Nanobody design against a bacterial STAS domain-containing protein

Target, a bacterial STAS domain-containing protein: MNIQLRSSAKGYRLSLAGEIGYAQVNELYQVAQQIAENPKPTTIEWENLHAIHYAGVQVLMALGKSLQNHNLPLRYKEPAPDLYAQLERYGLWQAMIES

Starting nanobody, numbered sequentially along the chain: QVQLQESGGGLVQAGGSLTLSCAVSGLTFSTAEMGWFRQAPGKEREFVAAISGSGGVAYYTDSVKGRFTISRDNAKNTVFLQMNSLKPEDTAVYYCAALDNDDGILTHYEGDFDYWGQGTQVTVSS

This is the structural model for those sequences.
């Protein structure tokens, strides 16, 4: 699965793998809504993610703002080099990590 | 016992440069996320920059992006902050911080960092 949500004592782990293209954005949005409805500290695990559509980036940024309103963190594991380069090329890396 | 020791602070004119260093012992440096925070008088401590254990990923607060560069030398267990084009508003005590974990978490949240140095003063005169 490209998108998997797991819950633990430490909060949520949201695993993103393969490609989050436009076709997968609605599923990502629905998972983000589930998190927002029962908010916990959340870690994005995207070590195996190769590409993410801009709309998917917007969903993650909106999730971060939603969690911030509850004083809860959104944390990211280090991305693979190709994903990092993609986000840097489009000027999204800094906005995404700090939002 | 983990120890972080900052150095390289001082007085510099606006537009000048400084390099801060932080020597680290007592942890597995090559996997630790390293960060710099700063605290101006009467203000809360704020995030400045962080670098992944691998050194492959770095990120910065908006006010320093393009002027400051974080780097690390895993052979010397040292993290650096190169500060260029300094402004009076950069005046603060600068703290080195470490998150000692194998998970590869990247964070800018002060409360996530386990270990802290005592800080080094940077003063930028106009």
């Amino acid at each position: 699965m490209n998108i998997q949500l797991r819950s633990s004592a430490k909060g949520y782990r949201l695993s993103l793998a393969g490609e989050i293209g436009y076709a997968q954005v609605n599923e990502l949005y629905q998972v983000a809504q589930q998190i927002a409805e029962n908010p916990k500290p959340t870690t994005i695990e995207w070590e195996n993610l190769h590409a993410i559509h801009y709309a998917g980036v917007q969903v993650l940024m909106a999730l971060g703002k939603s969690l911030q309103n509850h004083n809860l963190p959104l944390r990211y594991k280090e991305p693979a080099p190709d994903l990092y380069a993609q986000l840097e090329r489009y000027g999204l890396w800094q906005a995404m990590i700090e939002s | 016992q983990v120890q972080l020791q900052e150095s390289g602070g001082g007085l510099v004119q606006a537009g000048g440069s400084l390099t801060l260093s932080c020597a680290v012992s007592g942890l597995t440096f090559s996997t630790a996320e390293m960060g710099w925070f700063r605290q101006a008088p009467g203000k809360e401590r704020e995030f400045v920059a962080a670098i992944s254990g691998s050194g492959g990923v770095a990120y910065y607060t908006d006010s320093v992006k393009g002027r400051f560069t974080i780097s690390r030398d895993n052979a010397k267990n040292t993290v650096f902050l190169q500060m260029n084009s300094l402004k009076p508003e950069d005046t603060a005590v600068y703290y080195c911080a470490a998150l000692d974990n194998d998970d590869g978490i990247l964070t800018h949240y002060e409360g996530d960092f386990d270990y802290w140095g005592q800080g080094t003063q940077v003063t930028v005169s106009s």

All structures and outcomes described here were predicted by computation, and none was measured.

Step 1 introduced Ala58→Thr in CDR2 and His108→Arg in CDR3 of the starting nanobody. The modelled interface improved. Thr58 kept the backbone hydrogen bond to target Trp93. Arg108 retained histidine's bond to the backbone of target Ile97, added one to Ser99 and lay against Glu98, while binder Asp62 gained a backbone bond to Glu98. Arginine's longer reach may have suited this acidic end of the target. This variant became the reference.

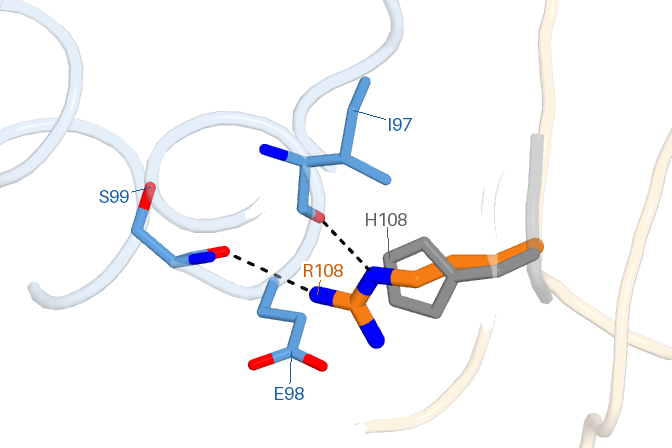
His108→Arg beside target Ile97, Glu98 and Ser99, with the old side chain gray, the new one orange and target residues blue. These views use one predicted model apiece and draw its polar contacts as dashes; only those that persist from model to model count as bonds in the text.

Step 2 tried Tyr59→Met in CDR2 and Tyr109→Arg in CDR3, and the predicted effect was negative. Met59 touched target Trp93 as well as Ile97. Arg109 still met target Pro73, but lost tyrosine's hydrogen bond to the Leu74 backbone and brought a positive charge close to Arg75. That repulsion was a plausible cause, and binder Arg108 also lost its bond to target Ile97. The reference stood.

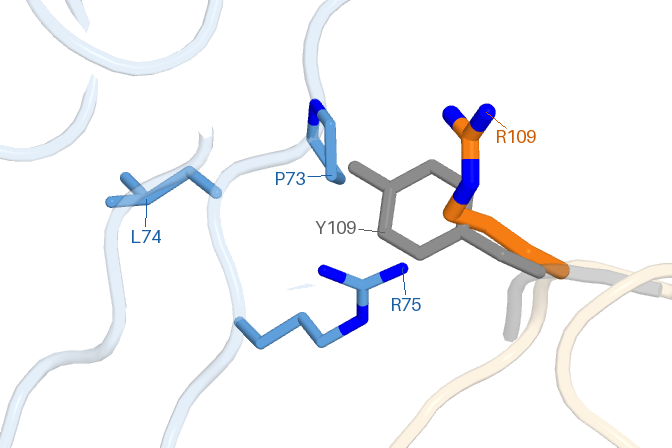
Tyr109→Arg with target Pro73, Leu74 and Arg75.

With Thr58→Tyr and Tyr109→Ser in step 3, the modelled interface deteriorated sharply. The nanobody could no longer be placed reliably, leaving no new contacts to interpret. Serine removed the ring that had rested against target Pro73 and Arg75, and tyrosine added bulk where the binder backbone met target Trp93. Either could have mattered, and both were dropped.

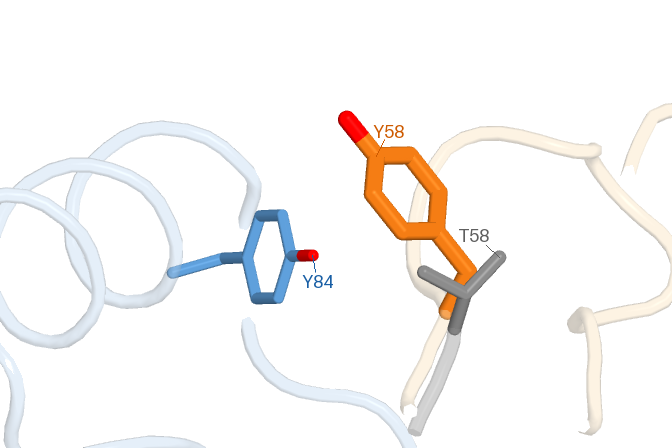
Thr58→Tyr near target Tyr84.

Step 4 paired Gly56→Arg in CDR2 with Leu106→Phe in CDR3. The predicted effect was positive. Glycine had only grazed target Tyr84, whereas Arg56 formed a salt bridge with target Glu78, hydrogen-bonded to the Pro79 backbone and lay against Pro81. Phe106 gave up leucine's contact with target Glu78 but kept the main-chain bond to Tyr76 and the contact with Trp93. Charge pairing and aromatic packing may together have outweighed the loss of hydrogen bonds from binder Ser52 and Asp62. Both mutations joined the reference.

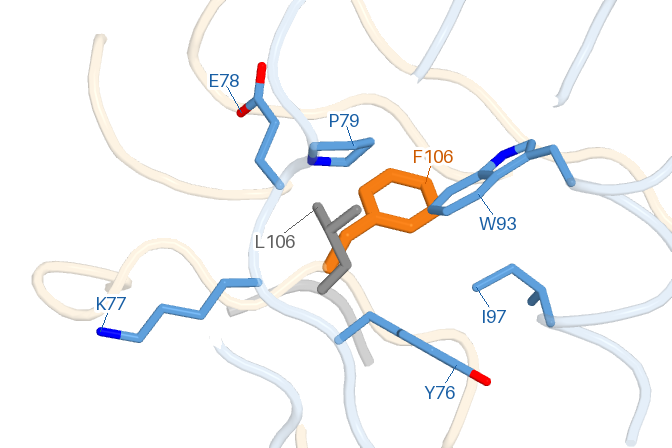
Leu106→Phe among target Tyr76, Glu78, Trp93 and Ile97.

In step 5, Glu33→Leu in CDR1 and Gly104→Asn in CDR3 improved the modelled interface. Neither residue at position 33 touched the target consistently, and Asn104 made the same main-chain bond to target Glu78 as glycine had. The contacts did not explain the gain. The pair was carried forward.

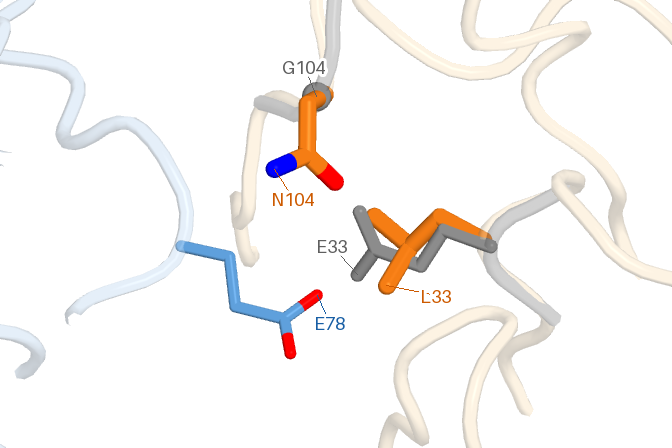
Gly104→Asn and Glu33→Leu, with target Glu78.

Step 6 placed Asp103→Trp and Ile105→Tyr in CDR3, with a strongly negative predicted effect. Where aspartate had hardly reached target Lys77, Trp103 lay against it and made a backbone hydrogen bond. Tyr105 kept isoleucine's contact with target Arg75 and added Lys77. These extra contacts did not account for the decline, and the reference was unchanged.

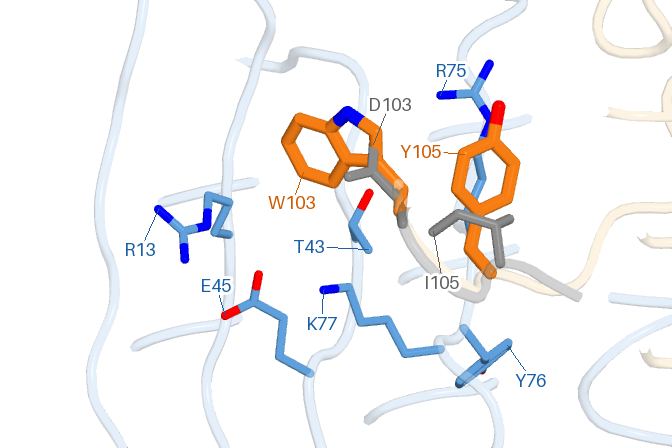
Ile105→Tyr and Asp103→Trp near target Arg75, Tyr76 and Lys77.

Ser52→Asp in CDR2 and Phe106→Lys made up step 7. The modelled interface deteriorated severely, and no dependable binding arrangement emerged. Ser52 had sat at the edge of target Glu78, where another acid could be repelled. Lysine put a charge where phenylalanine had met target Trp93, probably a poor match for that large ring. Neither was kept.

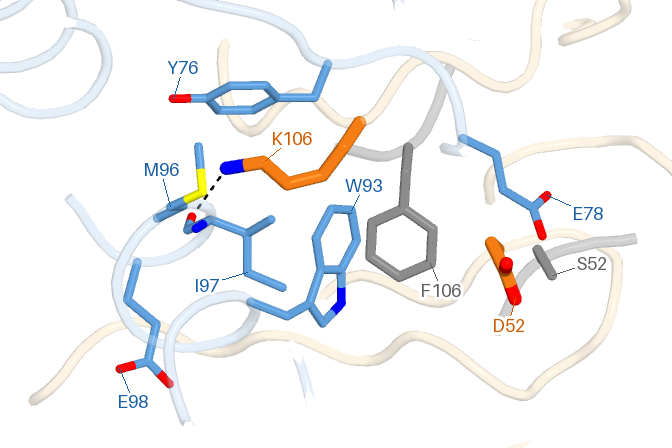
Phe106→Lys and Ser52→Asp, with target Tyr76, Glu78, Trp93 and Ile97.

For step 8, Arg108→Tyr and Asp112→Leu in CDR3, the predicted effect was strongly negative, and the nanobody's position became uncertain. Tyrosine replaced an arginine that had bonded to the backbone of target Ile97 and Glu98. Leucine could not reproduce aspartate's salt bridge with target Arg75. Disturbing both sites at once may have been too costly, and the reference was retained.

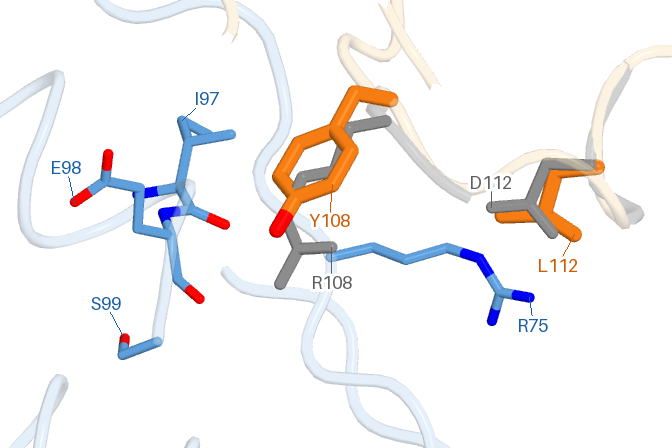
Arg108→Tyr and Asp112→Leu laid onto the earlier design's pose, with target Arg75, Ile97, Glu98 and Ser99.

Step 9 combined Asn104→Thr with Tyr109→Gln. The modelled interface deteriorated greatly, again without a trustworthy placement. Asn104 had bonded main chain to main chain with target Glu78, and Tyr109 had touched target Pro73. Glycine and asparagine accept backbone shapes that branched threonine disfavors, so loop strain was one possibility and the loss of the ring at 109 another. The variant was discarded.

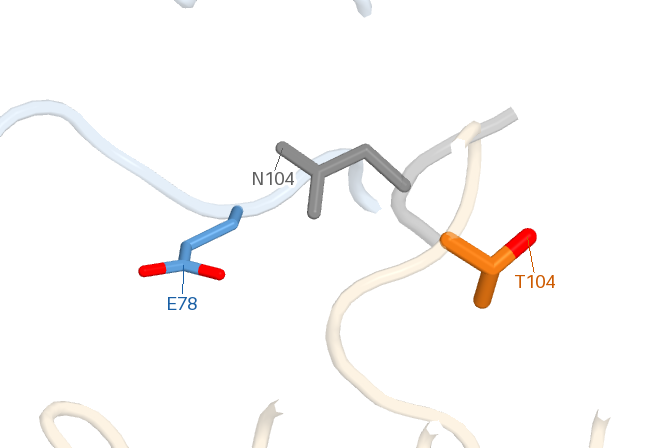
Asn104→Thr laid onto the earlier design's pose, beside target Glu78.

Step 10 tested Arg56→Asn and Arg108→Ser, and the predicted effect was negative. Asn56 only brushed target Tyr84, giving up arginine's interactions with Glu78, Pro79 and Pro81. Ser108 scarcely reached target Ile97 and lost the bonds to its backbone and that of Glu98. Both side chains appeared too short for their sites, so the arginines stayed.

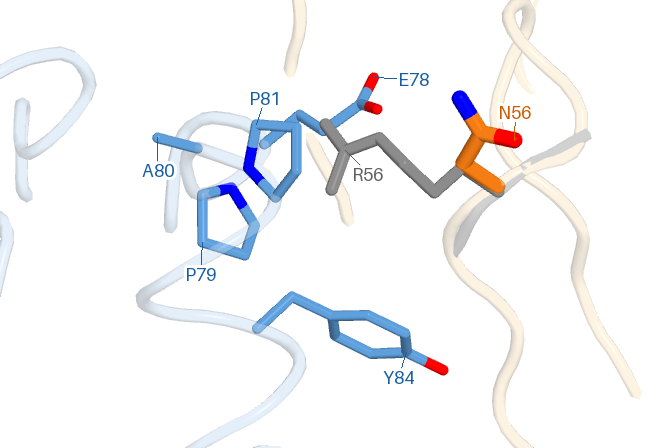
Arg56→Asn with target Glu78, Pro79, Pro81 and Tyr84.

The mutations in step 11 were Val57→Gln in CDR2, with Asp103→Glu and Asp112→Glu in CDR3. The modelled interface deteriorated. Gln57 kept valine's contacts with target Glu78, Tyr84 and Trp93 and added Pro79. Glu103 formed a salt bridge with target Arg13, and Glu112 preserved the one with Arg75. However, binder Arg56 lost its hold on target Pro79 and Pro81. A longer, polar residue at 57 may have fitted poorly among the rings and displaced its neighbor. The reference stood.

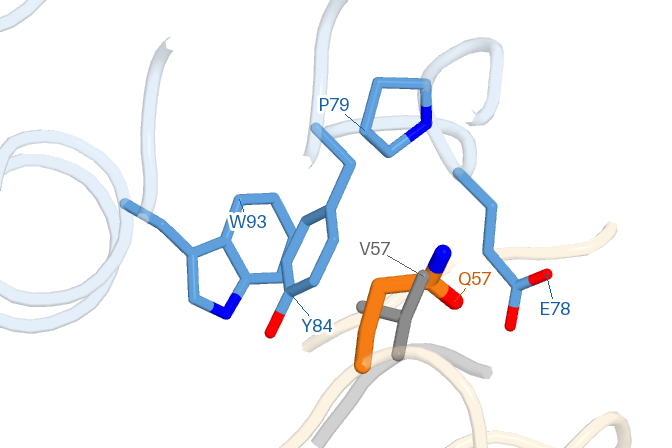
Val57→Gln among target Glu78, Pro79, Tyr84 and Trp93.

Step 12 brought together Tyr59→Ala, Arg108→Trp and Tyr109→Phe, with a positive predicted effect. Trp108 exchanged arginine's hydrogen bonds for nonpolar contact with target Trp93, Met96 and Ile97. Ala59 kept Ile97 but let go of Gln94 and Glu98, and Phe109 left target Pro73 and only skimmed Leu74. Binder framework Phe47 now also met target Ile97, and binder Asp103 gained a backbone bond to target Lys77. Trimming position 59 may have made room for tryptophan to cover this hydrophobic helical patch, although the contributions were not separated. All three entered the reference.

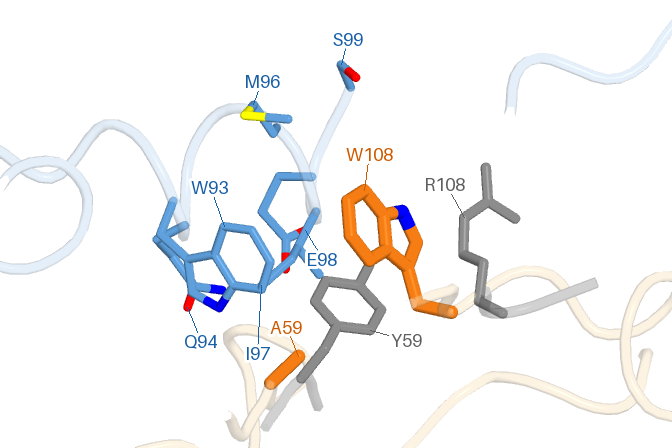
Arg108→Trp and Tyr59→Ala, with target Trp93, Gln94, Met96, Ile97 and Glu98.

In step 13, Phe106→Leu and Trp108→Arg restored two earlier residues, and the modelled interface deteriorated. Leu106 kept the contacts with target Tyr76 and Trp93 and added Glu78. Arg108 regained its bonds to the backbone of target Ile97 and Glu98 but left Trp93 and Met96, while binder Phe47 lost Ile97. The polar bonds apparently did not make up for the nonpolar cover. Both reversions were rejected.

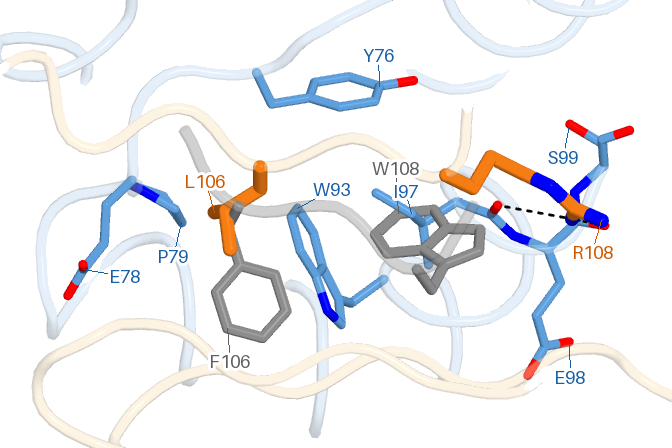
Phe106→Leu and Trp108→Arg, with target Tyr76, Glu78, Trp93, Ile97 and Glu98.

Step 14 applied Ala59→Tyr, Phe106→Leu and Phe109→Tyr. The predicted effect was strongly negative. Leu106 again added contact with target Glu78, and Tyr109 returned to Pro73. Tyr59 met target Trp93 and Ile97, while binder Trp108 lost Trp93 and binder Phe47 lost Ile97. This suggested that large rings at 59 and 108 competed for the same surface, though leucine may have contributed. The reference was kept.

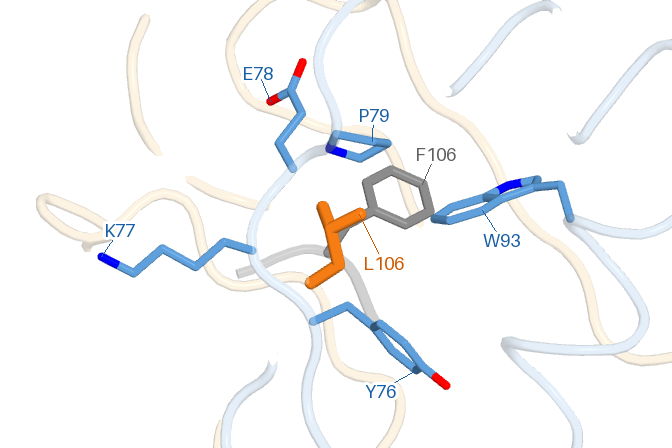
Phe106→Leu with target Tyr76, Glu78 and Trp93.

Ser54→Asp in CDR2 and Asp103→Gln, in step 15, left the modelled interface essentially unchanged. Serine had made only marginal contact with target Glu78, and Asp54 placed a like charge near it without an evident net penalty. Gln103 kept the backbone bond to target Lys77, which seemed not to require an acidic side chain. The variant did not replace the reference.

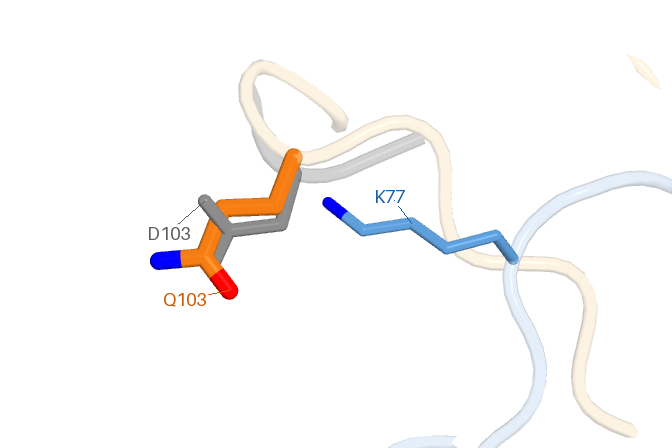
Asp103→Gln beside target Lys77.

Step 16 made the mutations Val57→Leu and Trp108→Phe, and the modelled interface deteriorated markedly. Leu57 touched the same target residues as valine: Glu78, Pro79, Tyr84 and Trp93. Phe108 held Ile97 but no longer reached Trp93 or Met96. The smaller ring probably could not span the patch, although a poorer fit of leucine remained possible. Neither mutation was adopted.

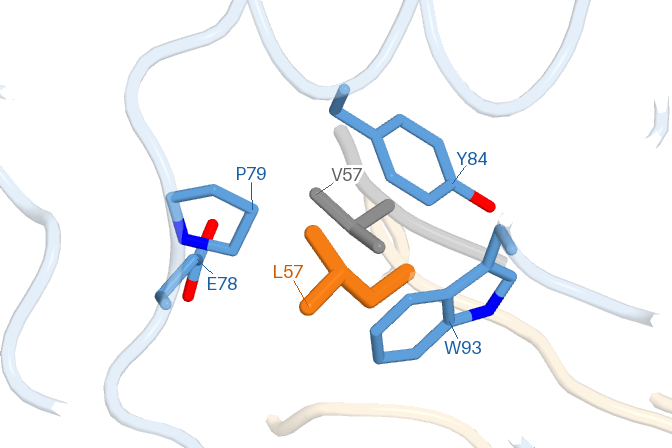
Val57→Leu among target Glu78, Pro79, Tyr84 and Trp93.

Step 17 combined Arg56→Asp and Phe106→Leu with Glu110→Ala in CDR3. The predicted effect was strongly negative. Asp56 lost arginine's contact with target Pro81 and sat loosely near Glu78 and Tyr84, where its charge was probably unwelcome. Leu106 kept target Tyr76 and Trp93 and added Glu78, while position 110 had no lasting contact before or after. Binder Asp103 also lost its bond to target Lys77. The reference stood.

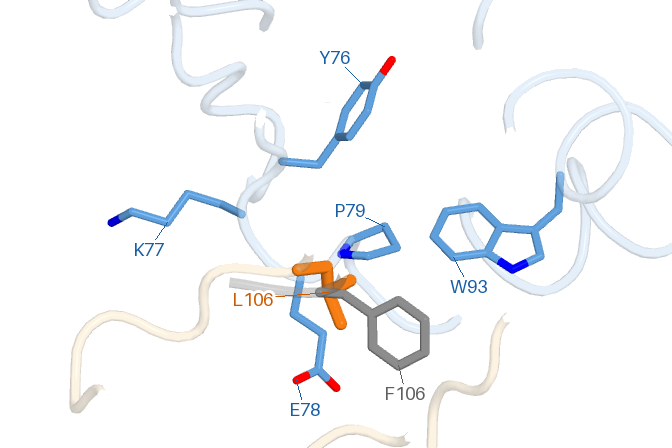
Phe106→Leu beside target Tyr76, Lys77, Glu78 and Trp93.

With Asn104→Gly and Trp108→Arg in step 18, the modelled interface deteriorated. Gly104 preserved the main-chain bond to target Glu78. Arg108 bonded to the backbone of target Ile97 and Glu98 and formed a salt bridge with Glu98, but it left Trp93 and Met96, and binder Phe47 again lost Ile97. As in step 13, nonpolar cover seemed worth more than added polar bonds. The variant was set aside.

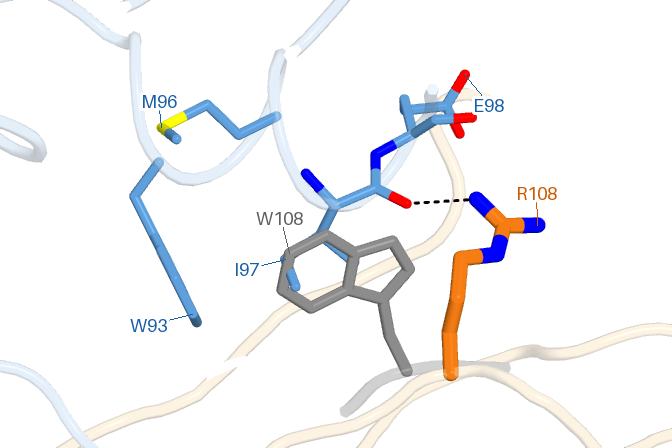
Trp108→Arg with target Trp93, Met96, Ile97 and Glu98.

The best design was the reference from step 12, carrying Glu33→Leu, Gly56→Arg, Ala58→Thr, Tyr59→Ala, Gly104→Asn, Leu106→Phe, His108→Trp and Tyr109→Phe. Its modelled interface was confidently placed and greatly improved over the start.

Final nanobody: QVQLQESGGGLVQAGGSLTLSCAVSGLTFSTALMGWFRQAPGKEREFVAAISGSGRVTAYTDSVKGRFTISRDNAKNTVFLQMNSLKPEDTAVYYCAALDNDDNIFTWFEGDFDYWGQGTQVTVSS

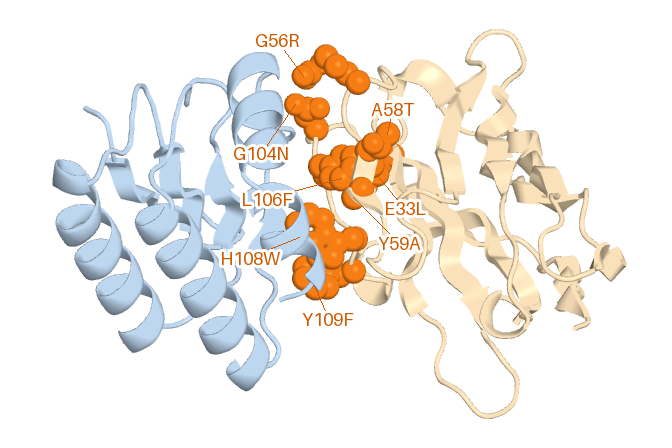
The whole final complex, with the target pale blue, the binder pale orange and the side chains that differ from the start as orange spheres.

Because mutations were always made in groups, preferences at single positions remained inferences. The predictions favored nonpolar cover of target Trp93, Met96 and Ile97, supplied by binder Trp108 and Phe106, with a small Ala59 and framework Phe47 beside them. They favored compact Val57 against target Pro79, Tyr84 and Trp93, and a long Arg56 reaching target Pro81.

Around this core, the favored design made backbone hydrogen bonds from binder Asp103, Asn104 and Phe106 to target Lys77, Glu78 and Tyr76 respectively, and from binder Thr58, Tyr60 and Asp62 to the target's helices. Target Arg75 was met by binder Ile105 and acidic Asp112, and target Glu88 paired with binder Lys65.

The predictions disfavored variants with a short polar or acidic residue at binder position 56, longer side chains at 57, or a non-aromatic residue at 109. Once Trp108 was present, they also disfavored those that replaced it, restored tyrosine at 59 or returned to leucine at 106. Variants with lysine at 106, threonine at 104, large rings at both 103 and 105, or no acid at 112 fared especially poorly. Added contacts and salt bridges were not enough on their own to improve predicted binding.